# Shaping a nanobody against an MPN domain-containing protein

The target, an MPN domain-containing protein from an Actinomycetota bacterium (possibly a single domain of it): MSQCMLTVATHSIEEMKQHALNGYPYESCGLLVGVRETGVVARFVPCTNVANSARVYTIDAKEHFRAEMAAEDDGYEVIGVMHSHTHSEAYPSPTDVAQAPDPGWHYVIVTLKREVPEVRSFLINSEAPEPAQIEEESISELI

The starting nanobody: QVQLQESGGGLVQPGGSLRLSCAASGTSVGTHLMGWYRQAPGKERELVASILRIGLPVYAESVEGRFTISRDNVKNTLYLQMNSLKPEDTAMYYCRDNTTKSWGQGTQVTVSS

Computed backbone of the complex, before any changes:
Amino acid sequence: MSQCMLTVATHSIEEMKQHALNGYPYESCGLLVGVRETGVVARFVPCTNVANSARVYTIDAKEHFRAEMAAEDDGYEVIGVMHSHTHSEAYPSPTDVAQAPDPGWHYVIVTLKREVPEVRSFLINSEAPEPAQIEEESISELI
Amino acid sequence: QVQLQESGGGLVQPGGSLRLSCAASGTSVGTHLMGWYRQAPGKERELVASILRIGLPVYAESVEGRFTISRDNVKNTLYLQMNSLKPEDTAMYYCRDNTTKSWGQGTQVTVSS
């Protein structure tokens, strides 16, 4: 990956924002399905946060499996995860970093801290030295 | 060419245990969406267990708590530990690489007194 960029349609961003709003005051989560090599999101898959928590998230494993199967059938894969922060900035927490499962994934965070949801995207490598574990990437929004 | 070879099936009494293995070649157990399926006589093939690429297992409700899926990426092998076996677990068990849509030939598990 020569540039840090996530490419996503406006409607998918709005879906993520709405999903975060629908789950308030709990953290919401979902999966990004698309092309791993390019960072192009084909769709957002809203999922259930089985942690039922305002501070942490865990995606339902059966929903995750179904999303992976559907992605493979369409020639895509799961390339990232979205979750919401209800009261903090859109920035990975220490828990988010410790639990990041794939350094090649895109980690999208939607914060509800302010009236208008804000969306940021990150790359997370929990195996890197702490100053290099988190890198913010640009979101290229397709109309 | 993907090849998946199951082994470890057999005849076992109710309450017994078996460990199935799926040796893979031409594919990568550690990077593909791998799973175990089974087919009982007269029934459709059904998912038993899968392991997500990130290592998280998923189980059919009927086997949860009794079966454990795992993988060894060095040996390129997928496993299914089956404990507390019941007669309704009797089936042909298949390894599948869901990413390439490849099937193994199957290994028979029979649970009977």
């Amino acid at each position: 990956m020569s540039q840090c960029m996530l490419t996503v349609a406006t409607h998918s961003i709005e879906e993520m924002k709405q999903h975060a709003l629908n789950g308030y005051p709990y953290e919401s989560c979902g999966l990004l399905v698309g092309v791993r090599e390019t960072g192009v999101v084909a769709r957002f898959v809203p999922c259930t946060n089985v942690a039922n928590s305002a501070r942490v998230y865990t995606i339902d494993a059966k929903e995750h499996f179904r999303a992976e199967m559907a992605a493979e059938d369409d020639g895509y894969e799961v390339i990232g995860v979205m979750h919401s922060h209800t009261h903090s900035e859109a920035y990975p927490s220490p828990t988010d970093v410790a639990q990041a499962p794939d350094p090649g994934w895109h980690y999208v965070i939607v914060t509800l801290k302010r009236e208008v949801p804000e969306v940021r995207s990150f790359l997370i490598n929990s195996e890197a030295p702490e100053p290099a574990q988190i890198e913010e990437e640009s979101i290229s929004e397709l109309i | 060419q993907v090849q998946l070879q199951e082994s470890g099936g057999g005849l076992v009494q109710p309450g017994g245990s078996l460990r199935l293995s799926c040796a893979a070649s031409g594919t990568s157990v550690g990077t593909h969406l791998m799973g175990w399926y089974r087919q009982a006589p007269g029934k459709e093939r059904e998912l038993v267990a899968s392991i997500l690429r990130i290592g998280l297992p998923v189980y059919a409700e009927s086997v949860e708590g009794r079966f454990t899926i795992s993988r060894d990426n060095v040996k390129n092998t997928l496993y299914l530990q089956m404990n507390s076996l019941k007669p309704e677990d009797t089936a042909m068990y298949y390894c599948r690489d869901n990413t390439t849509k490849s099937w193994g030939q199957g290994t028979q598990v029979t649970v009977s007194s």

Residues are numbered sequentially along each chain, not by an antibody scheme. The site centred on a helical stretch of the target, where nonpolar Ala61, Phe65 and Met69 lay among Lys62, His64, Glu68 and Glu72. Nearby target loops supplied Arg36, Pro101, Asp102 and Trp105.

At the start, the binder surrounded target Phe65 with Leu33 of CDR1, framework Leu47, and Ser50, Leu52 and Val58 of CDR2. Its CDR3 met target Met69, Glu72 and Asp73. Binding was never measured; all structures and outcomes here were computed predictions. Each candidate was built from the best design so far, called the working design, and compared with it.

## CDR2 between the helix and the loops

The first candidate carried L52T/L56M in CDR2. Binder Leu52 had rested against target His64 and Phe65, while binder Leu56 only grazed target Ala61. As a result of the pair, predicted affinity decreased sharply. No reliable pose emerged. A shorter, more polar threonine may have covered the aromatic rings poorly, but the two effects could not be separated.

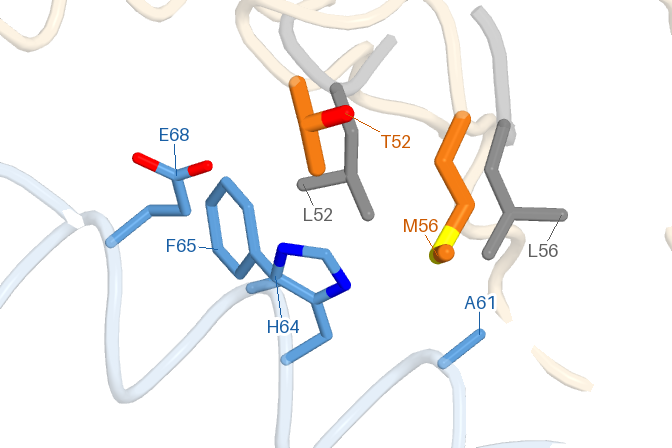
L52T/L56M near target Ala61, His64 and Phe65, with old side chains in gray, new ones in orange and target residues in blue. Throughout, dashed lines are the polar contacts of just the one model drawn; the text follows the consensus of the predictions, so the two can differ.

Next came R53K/I54T, also in CDR2. Binder Arg53 had no steady partner, and binder Ile54 lay against target His64, Pro101 and Trp105. With both replacements in place, predicted binding rose, and this became the working design. Lys53 formed a salt bridge with target Asp102 and leaned on Trp105, although it approached the target's similarly charged Arg36. Thr54 retained only target Pro101.

Contacts shifted elsewhere too. Binder Leu52 reached target Ala61, binder Arg96 formed a salt bridge with target Glu72, and binder Lys101 traded its bridge to target Asp73 for packing against Glu72. Binder Leu33 and Thr99 left target Met69 and Glu72, respectively. The gain may have reflected this broader resettling, and neither replacement could be credited alone.

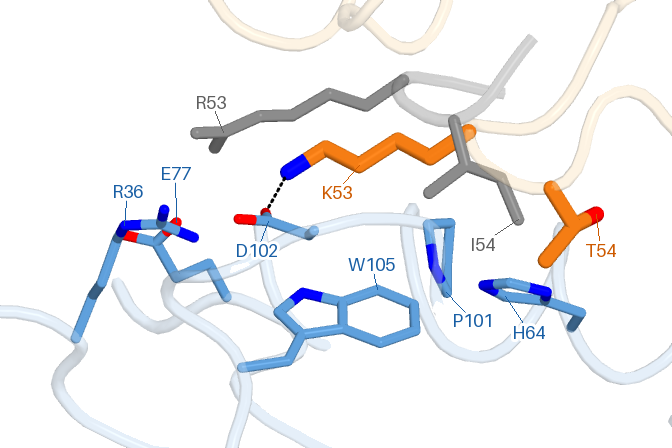
R53K/I54T near target Arg36, His64, Pro101, Asp102 and Trp105.

S50W replaced a small binder serine that touched target Phe65. Here tryptophan lowered predicted binding greatly. It contacted target Phe65, Glu68 and Met69, but binder Val58 lost target Lys62 and binder Asn98 lost Met69. The bulky ring probably displaced its neighbours, a reminder that one residue can gain contacts at the expense of the whole interface.

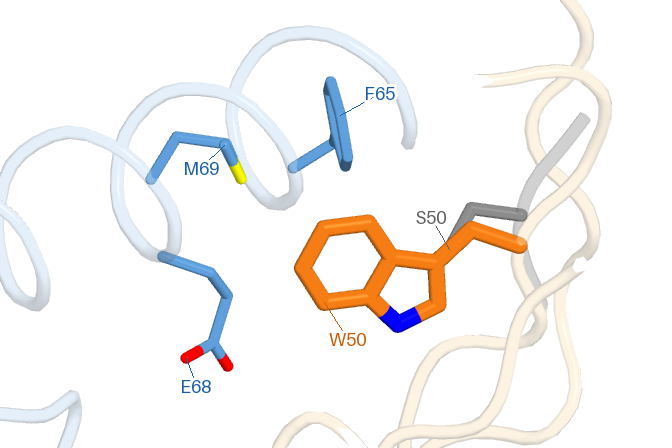
S50W beside target Phe65, Glu68 and Met69.

L52R changed the binder leucine that now lay against target Ala61, His64 and Phe65. Compared with the working design, this candidate ranked far lower for predicted binding. It could not be placed with confidence. A plausible cause was the cost of taking a charged group out of water and setting it on a largely nonpolar patch.

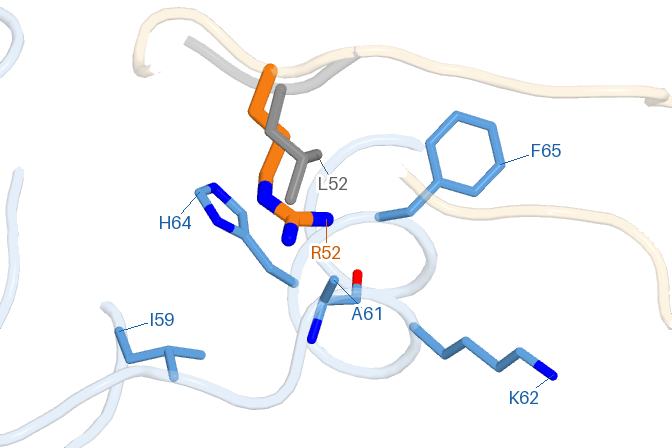
L52R overlaid on the working design's pose, near target Ala61, His64 and Phe65.

K53E reversed the charge of the binder lysine that bridged to target Asp102, touched Trp105 and sat near Arg36. The predicted verdict was roughly neutral for binding, and Lys53 stayed. Glu53 hydrogen-bonded to target His64 and lay against Pro101 and Trp105, but approached the target's negative Glu68. Binder Asn98 and Lys101 lost target Met69 and Glu72, respectively. Gains apparently balanced losses, suggesting that the bridge to Asp102 was replaceable.

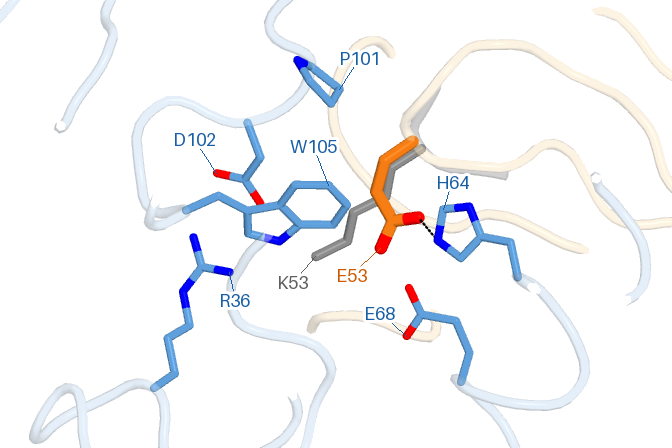
K53E among target His64, Glu68, Pro101, Asp102 and Trp105.

L56M was then tried alone, at a binder leucine that rested on target Ala61 in the working design. As a result of the replacement, expected affinity decreased. Methionine only brushed Ala61, perhaps because its flexible, unbranched chain fitted the small methyl group less snugly.

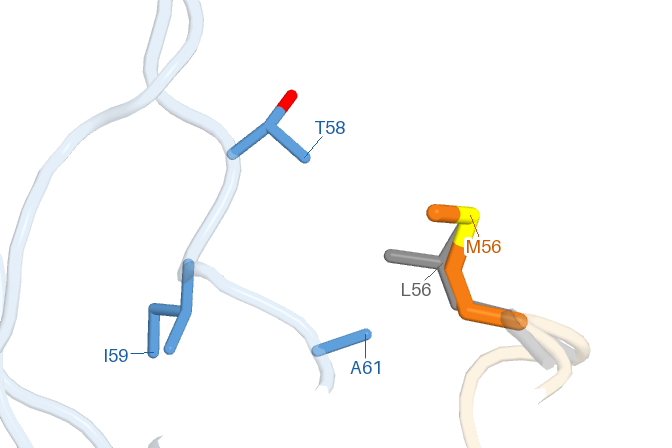
L56M near target Thr58, Ile59 and Ala61.

L52I/K53Y altered adjacent binder residues: Leu52 on target Ala61, His64 and Phe65, and Lys53 beside target Asp102, Trp105 and Arg36. With these in place, modelled binding fell steeply. There was no dependable pose to explain why. Isoleucine branches closer to the backbone than leucine, and tyrosine replaces a flexible charged chain with a ring, so either could have spoiled the fit.

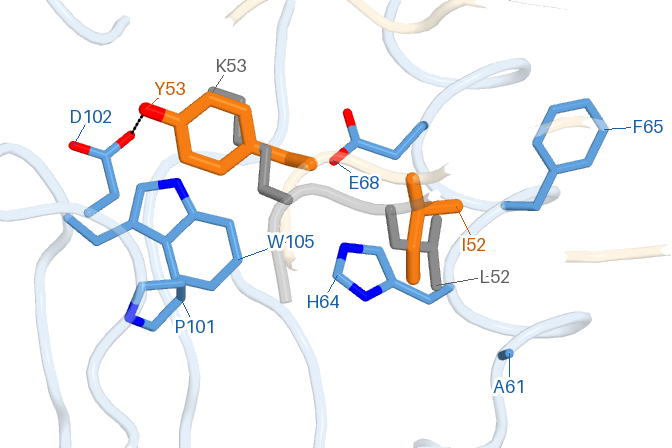
L52I/K53Y near target Ala61, His64, Phe65, Asp102 and Trp105.

K53G/T54A trimmed the same binder lysine together with binder Thr54, which touched target Pro101. Here the pair lowered predicted binding greatly, leaving the binder's position uncertain. The shortened residues may have lost their hold on the target loops, and glycine may also have made CDR2 more flexible.

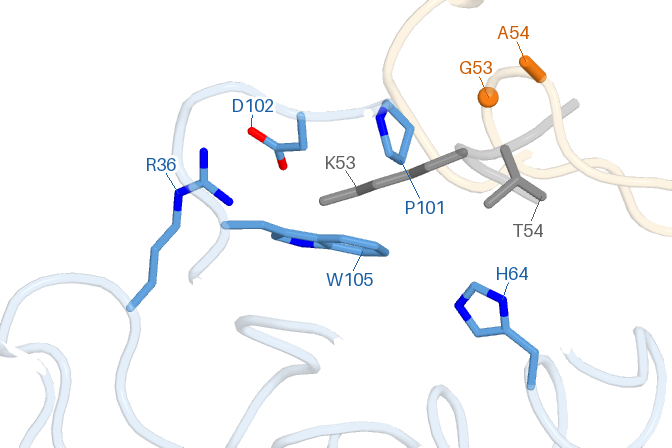
K53G/T54A overlaid on the working design's pose, near target Pro101, Asp102 and Trp105.

L56I exchanged the binder leucine on target Ala61 for its isomer. Against the working design, it ranked far lower for computed binding. Ile56 hardly reached Ala61, and the salt bridge from binder Arg96 to target Glu72 disappeared. Since methionine had also fared worse, this position seemed to depend on leucine's shape more than on nonpolar character alone.

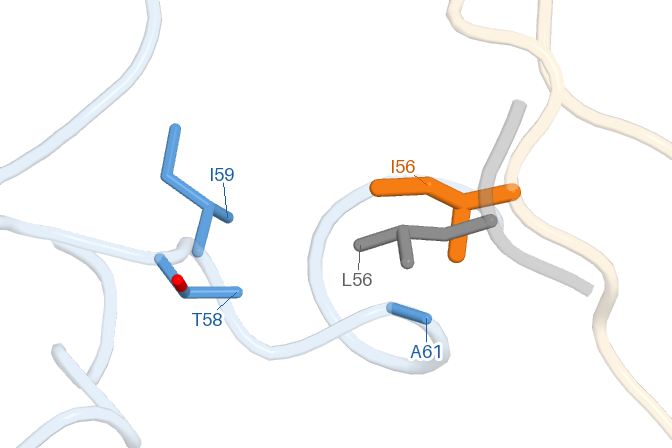
L56I near target Thr58, Ile59 and Ala61.

## Along the helix, from Ala61 to Glu72

P57W/R96Y involved two binder loops. Pro57 in CDR2 skimmed target Ala61, and Arg96 in CDR3 paired with target Glu72. The predicted verdict was strongly destabilizing for binding, with no trustworthy pose. Tyrosine cannot form arginine's salt bridge, and removing proline frees the backbone, so both replacements were plausible contributors.

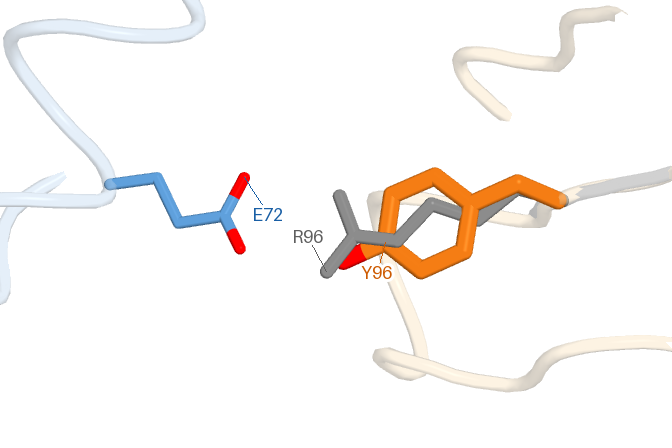
R96Y overlaid on the working design's pose, beside target Glu72.

L52F/V58Y put aromatic rings at two CDR2 positions. Binder Leu52 touched target Ala61, His64 and Phe65, and binder Val58 touched target Ala61, Lys62 and Phe65. As a result of the pair, predicted affinity decreased sharply. The complex was too uncertain to read, but two larger side chains may have crowded the space around Phe65.

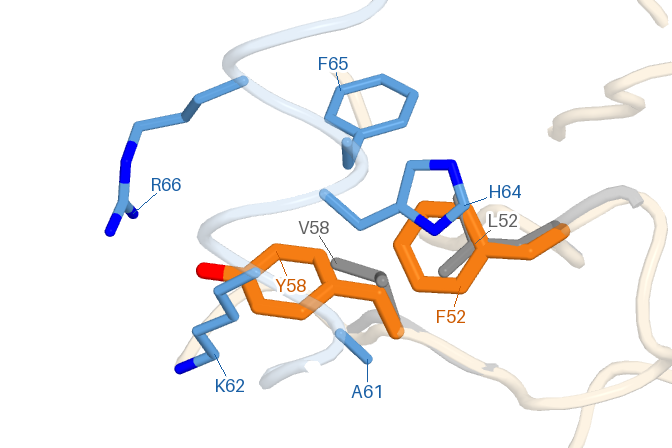
L52F/V58Y overlaid on the working design's pose, near target Ala61, Lys62, His64 and Phe65.

L56I/K101F changed binder Leu56, on target Ala61, and the CDR3 residue Lys101, on target Glu72. With both in place, expected binding fell a long way, and no clear pose formed. L56I had already been very costly alone, so this candidate said little about phenylalanine at position 101.

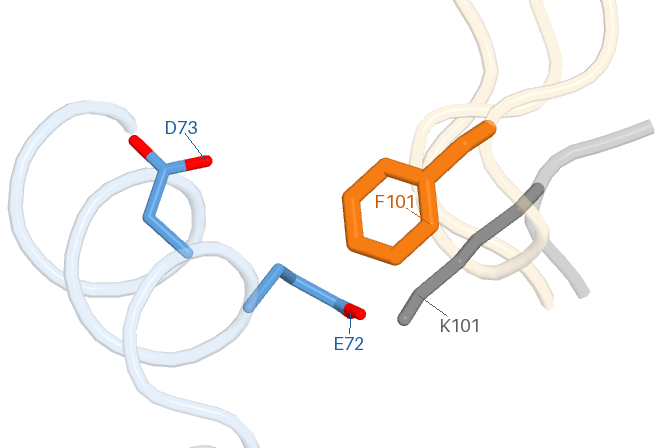
K101F near target Glu72 and Asp73.

L52T/K101Q again replaced the binder lysine on target Glu72, this time along with the binder leucine on target Ala61, His64 and Phe65. Here the combination lowered modelled binding greatly. Its contacts could not be assigned reliably. Sharing L52T with the first candidate made lost nonpolar packing a suspect, although removing a positive charge beside Glu72 might also have mattered.

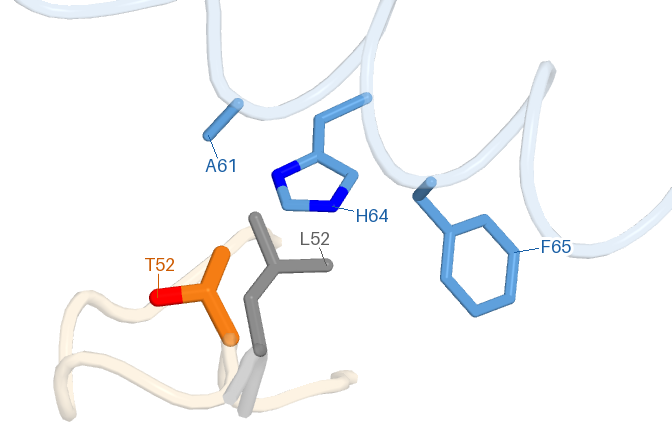
L52T overlaid on the working design's pose, near target Ala61, His64 and Phe65.

S50L placed leucine where binder Ser50 met target Phe65. Set beside the working design, it ranked far lower for predicted binding and gave no convincing pose. Leucine often suits an aromatic neighbour, but this result and S50W together suggested that there was room only for a small side chain.

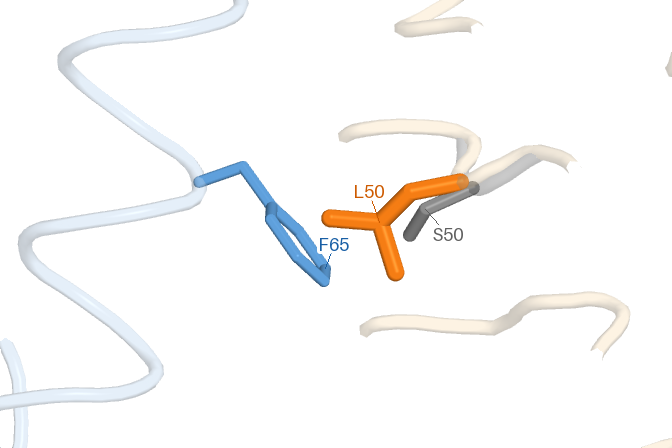
S50L overlaid on the working design's pose, beside target Phe65.

K101R exchanged the binder lysine lying against target Glu72 for another positive residue. The predicted verdict was stabilizing for binding, and the candidate became the working design. Arg101 kept the packing and added a salt bridge to Glu72, which binder Arg96 also engaged. Arginine's longer reach and broad guanidinium group probably met the carboxylate more readily than lysine's amine had.

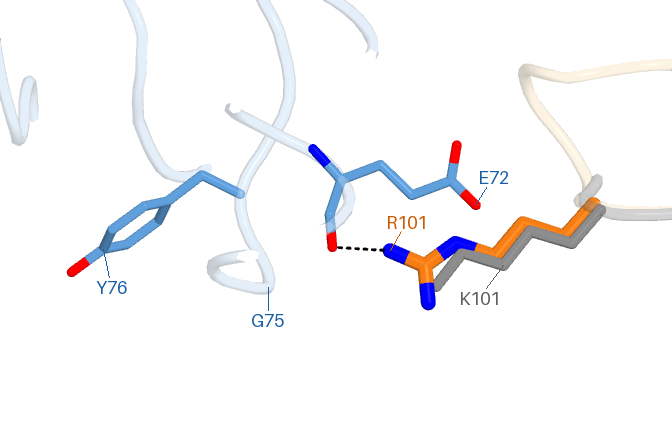
K101R near target Glu72, Gly75 and Tyr76.

N98I replaced the binder's CDR3 asparagine, which rested on target Met69. As a result of this replacement, computed affinity decreased. Ile98 touched both Met69 and Phe65 of the target, and binder Thr54 regained a contact with target Pro101 that had lapsed in the working design. These added contacts did not explain the decline.

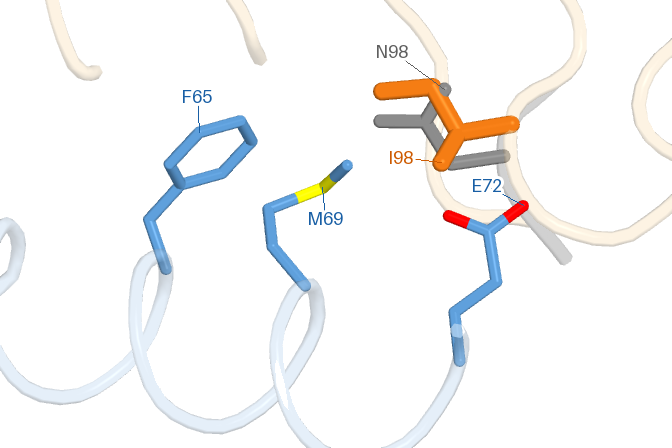
N98I near target Phe65, Met69 and Glu72.

K53Y/Y59A changed two CDR2 residues. Binder Lys53 bridged to target Asp102 beside Trp105 and Arg36, while binder Tyr59 made only glancing contact with target Lys62. With the pair in place, predicted binding fell steeply, and the pose was unresolved. Tyrosine may have fitted poorly at position 53, or Tyr59 may have supported the binder's own loop; neither replacement was tested alone.

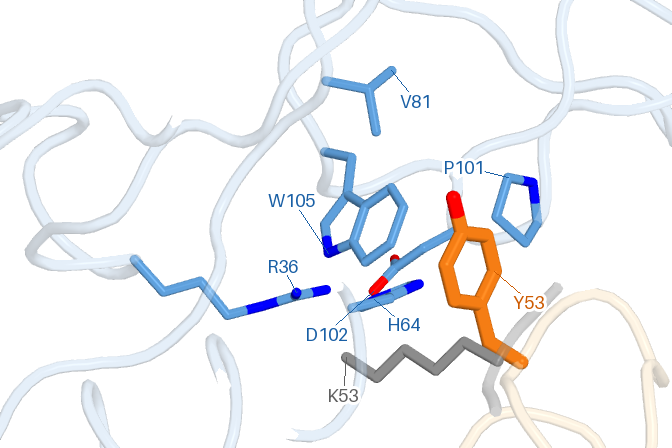
K53Y overlaid on the working design's pose, near target Arg36, Pro101, Asp102 and Trp105.

## The interface as a whole

The best design carried R53K/I54T/K101R. It ranked far above the starting nanobody for predicted binding, and its interface was modelled with confidence.

Its sequence: QVQLQESGGGLVQPGGSLRLSCAASGTSVGTHLMGWYRQAPGKERELVASILKTGLPVYAESVEGRFTISRDNVKNTLYLQMNSLKPEDTAMYYCRDNTTRSWGQGTQVTVSS

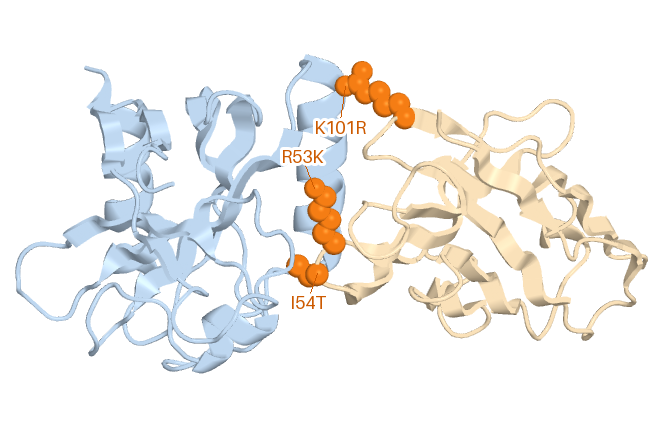
The final complex, with the target in pale blue, the binder in pale orange and the R53K/I54T/K101R side chains as orange spheres.

The predictions favored a closely fitted, mostly nonpolar surface around target Ala61 and Phe65, built from binder Leu47, Ser50, Leu52 and Val58, with binder Leu33 against target Glu68. Position 50 did best small, and position 56 preferred leucine to methionine or isoleucine. Every candidate that altered Leu52 fared far worse, though only arginine was tested there alone.

Around that core, the predictions favored polar side chains: binder Arg96 and Arg101 paired with target Glu72, and binder Asn98, rather than isoleucine, against target Met69. Toward the target loops they favored Lys53 together with Thr54. Glutamate served about equally at binder position 53, so a flexible polar chain reaching target Trp105 may have mattered more than the sign of its charge. The changes to avoid, on these predictions, were added bulk around target Phe65, arginine at binder position 52, and trimming binder positions 53 and 54 together.